Interviewer: The target is the NUDIX-family ADP-ribose pyrophosphatase YjhB: MGPAPQHHFGVYARIRDADRILLIHKTRGPYTGLLDLPGGSPEPGESWSDTLERELQEELGLHLATVGHFKPFALHVRTTSTGAPINFHHRGVFLDLPRPPTAPSTLVSPDTAGWQWFDTSTDDKTHLSPVVQAVLAL

The starting design is an 84-residue minibinder: DKKLEKLDKAKEKVKEVFKEYPDDEDKVEKAQDAFFITAVELLNNEAFLKFFKKNEKKIDKYLENGKSMIDKLFEKLKKKLEKQ

Co-folded model of the target and the binder:
Amino acid sequence: MGPAPQHHFGVYARIRDADRILLIHKTRGPYTGLLDLPGGSPEPGESWSDTLERELQEELGLHLATVGHFKPFALHVRTTSTGAPINFHHRGVFLDLPRPPTAPSTLVSPDTAGWQWFDTSTDDKTHLSPVVQAVLAL
Amino acid sequence: DKKLEKLDKAKEKVKEVFKEYPDDEDKVEKAQDAFFITAVELLNNEAFLKFFKKNEKKIDKYLENGKSMIDKLFEKLKKKLEKQ
């Protein structure tokens, strides 16, 4: 009776500037309308660094060295951001990166309508994706 | 090797939870996720994640049917580590 299982694997960046992290505004999928980490799924033949370099350029117009120690997360999401039932197994890795040398640009992407700095010490966390919430708890 | 020992313990936890709570999908999934997390933290190895992604639909079926899928994943990963 419940929704069929869906699986997703992605590679993400936690880009930091002091207490702030760089997040994107999601426009589709189970996190529509929430703030999420920039990133996405590997294409065939890509390393995690390749994936992240490509996604950061596509979503934010950024060129960053994506070398480092990737950290894992695993989530089971049973309700979309709009309240619909889902059976979504979201696993992935993220890399901590420093503040970029240039400001991000807004590039048109199927998955995002923009970006913002999010202040982890003061800003309202009610619109963070489950991914951001899990990563901040680490 | 301490890395393989930690991964083996996480594998055995999956099997233990499945044996004791076979109908509790949440407990089984949490144990499987803990194995995934342990593997990535210890191995940081894209070969494991490619293997996991290739087999992810089987893992879902095994959650429903109680098979020893995790043993198969562990043995294949162990062989990849021994080649490195």

Where do they meet?

Designer: Binder helices 2 and 3 lie against the target's sheet and a neighboring helix. Binder F36 rests on target F9 and R91, while binder I37, V40 and E41 gather around target P72. Binder D26 and D33 form salt bridges with target R78 and R91, respectively, and binder L49 touches target W48. All structures and outcomes here are computed, not measured, reflecting how a prediction model rates each variant's interface.

Interviewer: What does N45E do, at the start of helix 3?

Designer: It makes binding far more likely, by the model. The asparagine only grazed target W48, whereas glutamate lies against target S47 and W48 and hydrogen-bonds to the W48 backbone. A carboxylate plausibly suits an exposed backbone amide there. The pose also shifts, bringing binder F48 onto target F9 and binder E29 onto target H76. This becomes the working design.

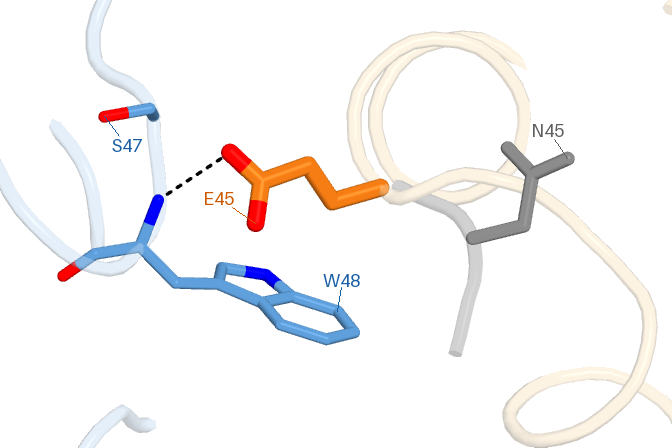
N45E beside target S47 and W48, with the old side chain gray, the new one orange and target residues blue. Throughout, dashed lines are the polar contacts of just the one model drawn; only those that persist from model to model count as bonds in the text.

Interviewer: And E45D+L49F, both in helix 3?

Designer: That design is predicted less likely to bind. Position 45 loses its backbone hydrogen bond, position 49 leaves target F9 and W48, and neither finds a stable partner. Aspartate may be too short, but the two effects can't be separated.

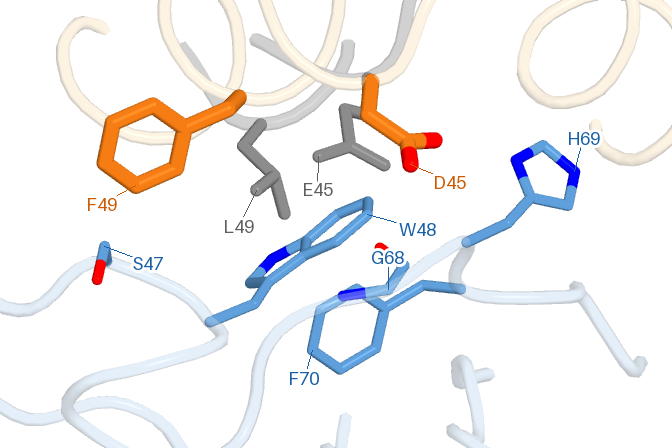
E45D+L49F near target S47, W48 and F70, with the old binder laid onto the new pose.

Interviewer: What about E25D, in helix 2?

Designer: The model finds binding less likely. Binder E25 only brushed target R78, and the shorter aspartate has no lasting contact. So small a difference hardly explains the drop.

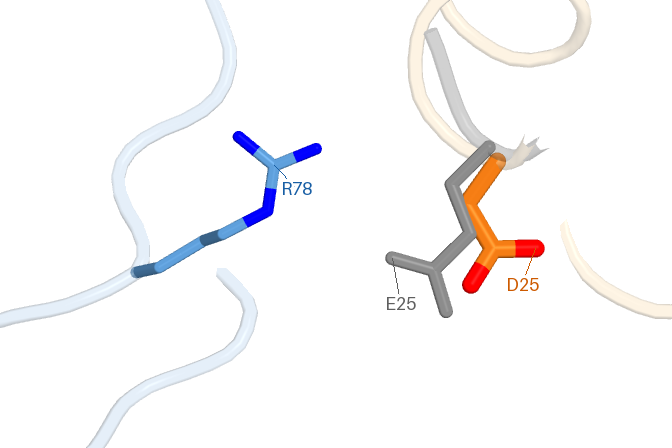
E25D near target R78.

Interviewer: How does E45Q+L49H fare?

Designer: It is less likely to bind, by the model. Glutamine touches target W48 and F70 but lacks the backbone hydrogen bond. Histidine meets target P42 instead of the aromatic F9 and W48, which are natural partners for leucine. Either loss could matter.

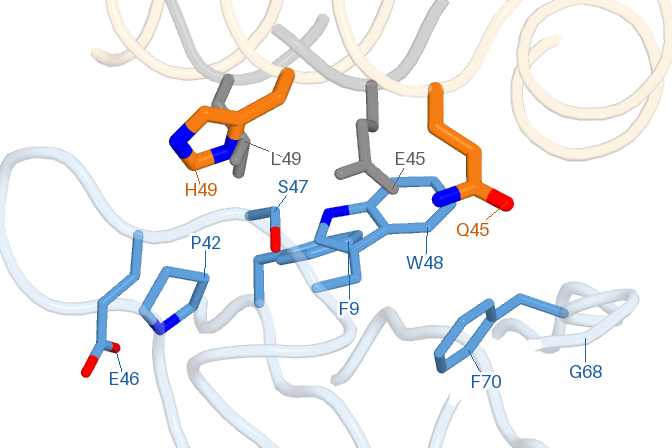
E45Q+L49H among target F9, P42, W48 and F70.

Interviewer: What happens with a charge reversal, E25K?

Designer: The predicted chance of binding stays about level. Lysine, like glutamate, merely skims target R78, so charge seems to count for little here in this design. The working design still carries only N45E.

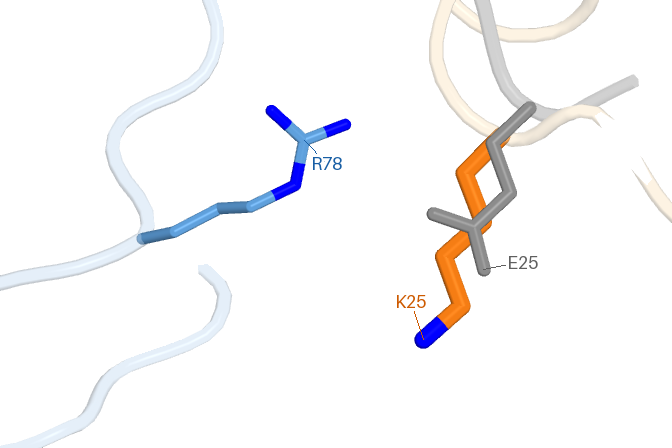
E25K near target R78.

Interviewer: And D33E+F52Y, one edit on each contacting helix?

Designer: Binding becomes far more likely, the model says. Binder position 33 gives up its salt bridge with target R91 and reaches along the strand to target L75 as well as A74. Tyrosine keeps the old ring's contact with target F9, leaves target H7 and hydrogen-bonds to R91. Its hydroxyl may replace the partner that arginine lost, though neither edit can be credited alone. Both join the working design.

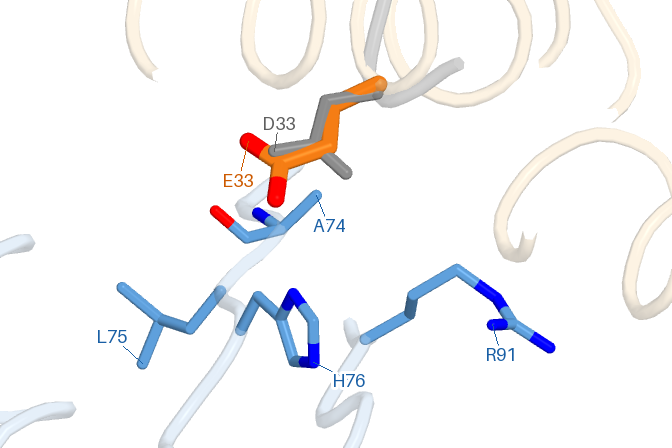
D33E beside target A74, L75, H76 and R91.

Interviewer: What comes of E25K+A34G, in helix 2?

Designer: The model sees essentially no change. Lysine sits near the like charge of target R78, where glutamate had no firm contact, and binder position 34 has no steady partner either way. Neither edit is kept.

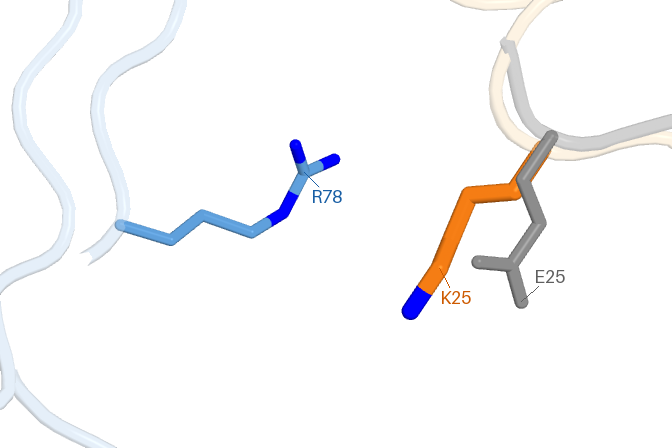
E25K and target R78.

Interviewer: What about E41I+F48W?

Designer: This design is far less likely to bind, by the model, which cannot place it reliably. Binder E41 had touched target P72, and binder F48 had nestled against target F9 and W48. A larger ring might crowd that aromatic cluster, but without a dependable structure that is a guess.

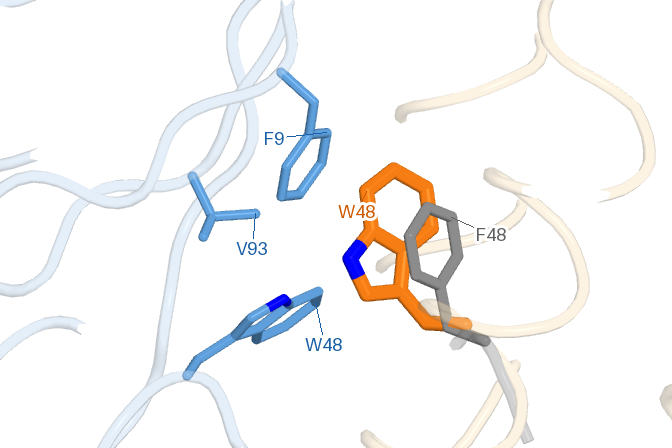
Binder F48W laid onto the earlier design's pose, near target F9, W48 and V93.

Interviewer: And F36R+L49Y?

Designer: The predicted likelihood of binding falls sharply, and the pose is uncertain. Binder F36 had covered target F9, R91 and G92, so arginine would put a positive charge beside another. Tyrosine also adds bulk where leucine met target W48. Either could be responsible.

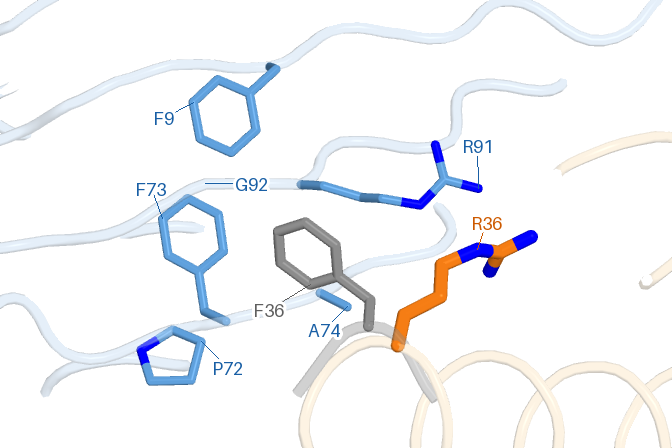
F36R with target F9, R91, G92 and P72 through A74.

Interviewer: How about E33D+E41L, in helix 2?

Designer: The model rates it far less likely to bind. Aspartate regains the salt bridge with target R91 but lets go of target L75, while leucine still touches target P72. The binder shifts, pulling its Y52 off target F9 and its D60 off target H7. Restoring one salt bridge apparently doesn't make up for the wider rearrangement.

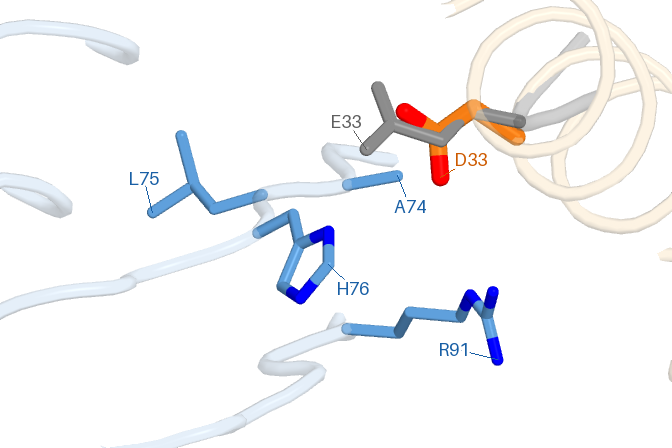
E33D beside target A74, L75, H76 and R91.

Interviewer: What does E25K do alone in this working design?

Designer: It leaves binding far less likely, by the model. Neither side chain holds a target contact, so the contacts don't explain it, nor why the same edit was neutral alongside A34G. Binder E25 stays.

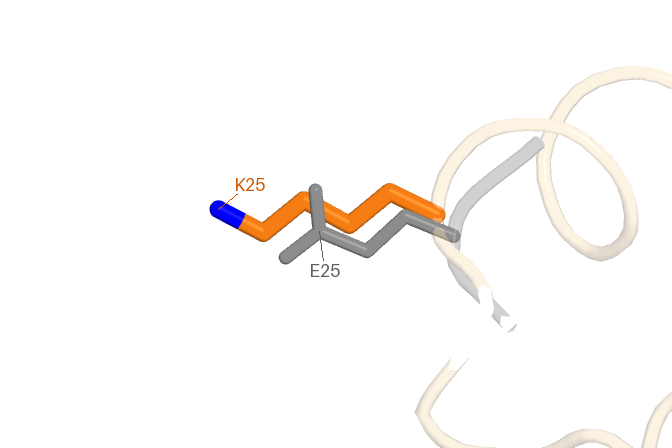
E25K, with no target residue close enough to be drawn.

Interviewer: And I37L+E45W?

Designer: Binding is predicted to be far less likely, with no trustworthy placement. Binder I37 had fitted against target P72 and F73, and leucine branches differently. Tryptophan removes the carboxylate at the target W48 backbone, a plausible cost, although the pair hides each edit's share.

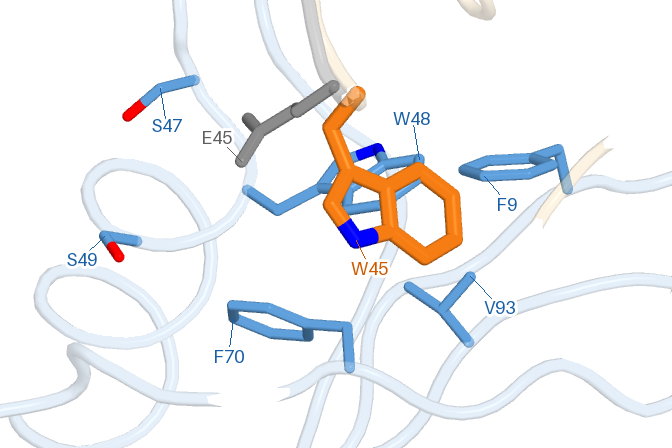
E45W laid onto the earlier design's pose, near target S47, W48, S49 and F70.

Interviewer: What of E29Q+V40W, along helix 2?

Designer: By the model, it is much less likely to bind, and no clear pose emerges. Binder E29 had hydrogen-bonded to target H76 and formed a salt bridge with target R78, which neutral glutamine cannot make. Binder V40 had sat against target P72 and V93, where tryptophan may not fit.

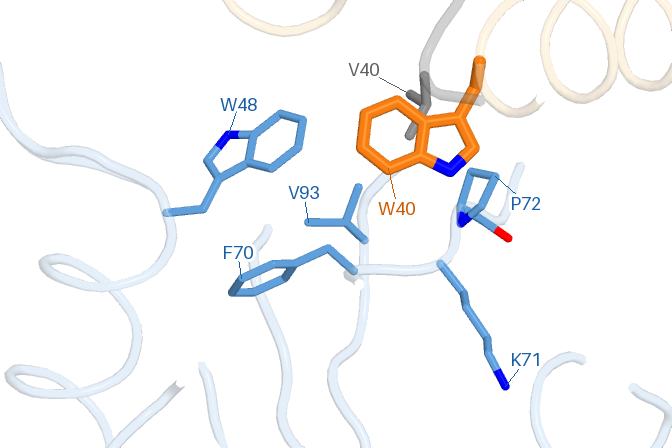
V40W among target W48, F70, P72 and V93.

Interviewer: How does E29D+E56K turn out?

Designer: It is more likely to bind, according to the model. Aspartate keeps glutamate's links to target H76 and R78, and binder E25 now forms its own salt bridge with R78. In helix 3, position 56 goes from having no steady partner to placing lysine near target R91, hardly an obvious benefit. The extra pairing at R78 may explain the gain, but neither edit is isolated. Both enter the working design.

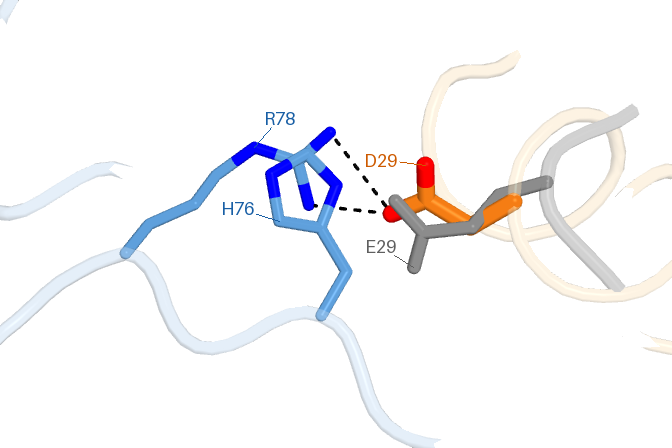
E29D beside target H76 and R78.

Interviewer: And E33Q+D60K?

Designer: Binding becomes less likely in the prediction. Glutamine keeps target A74 but loses target L75 and a hydrogen bond to the H76 backbone. In helix 3, binder D60 had a hydrogen bond to target H7 and a salt bridge with target R91; lysine only grazes target A4, P5 and H7. Both acids seem better matched to this surface.

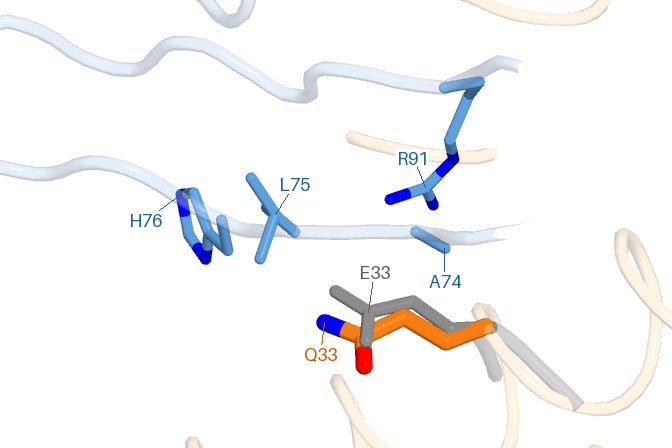
E33Q beside target A74, L75, H76 and R91.

Interviewer: What does E41F do by itself?

Designer: The model makes it far less likely to bind. Glutamate lay against target P72, whereas phenylalanine finds no lasting partner. Further along helix 2, binder E33 loses target L75 and binder E25 loses target R78. Here one edit suffices for a large drop, which suggests, without proving, that E41I and E41L contributed earlier.

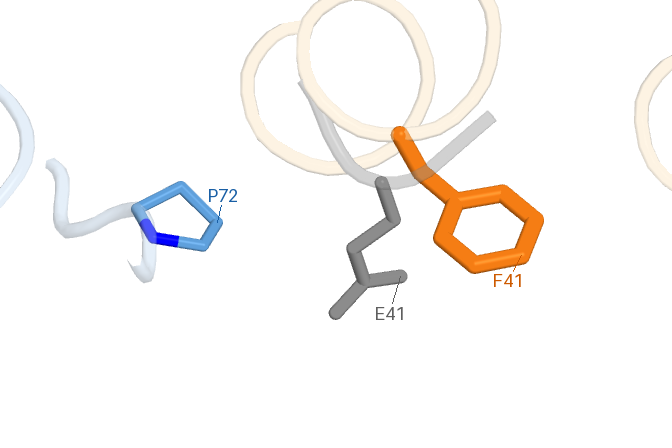
E41F near target P72.

Interviewer: And F36I+E41F?

Designer: It too is far less likely to bind than the working design, by the model. Isoleucine touches target A74 and R91 but loses the ring's contacts with target F9 and G92. Binder F41 again lacks a partner, and the pose shifts. Since E41F is costly alone, the effect of F36I is unclear.

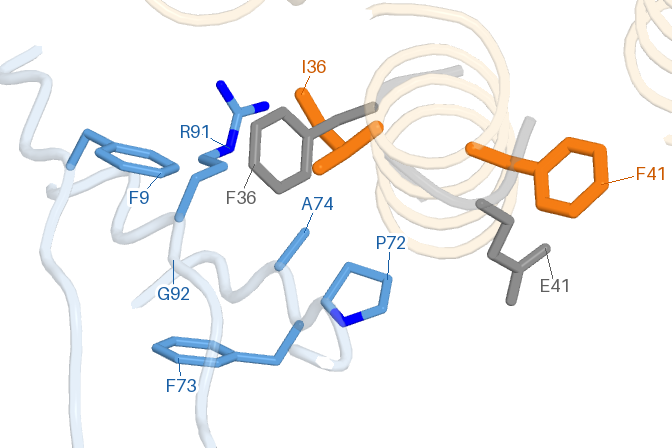
F36I+E41F with target F9, P72, A74, R91 and G92.

Interviewer: Which design comes out best overall?

Designer: The one carrying E29D+D33E+N45E+F52Y+E56K. It has a confidently predicted interface and, by the model, is far more likely to bind than the start. Its sequence is: DKKLEKLDKAKEKVKEVFKEYPDDEDKVDKAQEAFFITAVELLNEEAFLKFYKKNKKKIDKYLENGKSMIDKLFEKLKKKLEKQ

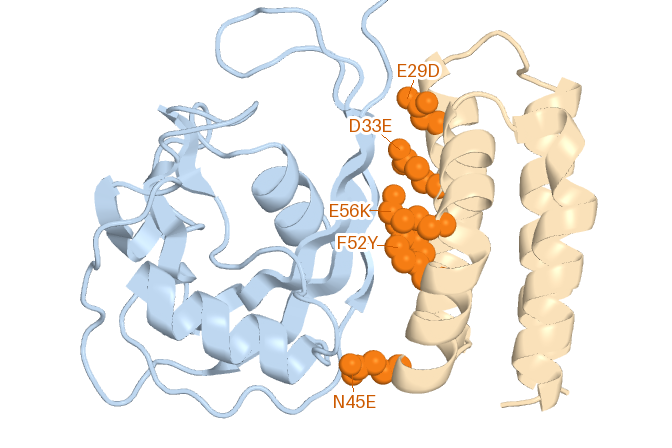
The whole final complex, with the target pale blue, the binder pale orange and side chains that differ from the start as orange spheres.

Interviewer: So what does this target want from a binder?

Designer: The predictions favor a hydrophobic center bordered by acids. In the center, binder F36, F48 and L49 cover target F9 and W48, while compact I37 and V40 fit around target P72. Binder Y52 offers both a ring for target F9 and a hydroxyl for target R91.

Around that, the favored binder has E25 and D29 at target R78, E33 along target A74 to H76, E41 on target P72, E45 at the target W48 backbone, and D60 at target H7 and R91. Length appears to matter alongside charge, with glutamate preferred at binder positions 33 and 45.

The predictions argue against removing those acids, making binder position 41 hydrophobic, or putting extra bulk or charge at binder positions 36, 40, 48 and 49. Much of that evidence comes from paired edits, so it is firmest for E45 and against F41, where a single edit has a large effect that the contacts can account for.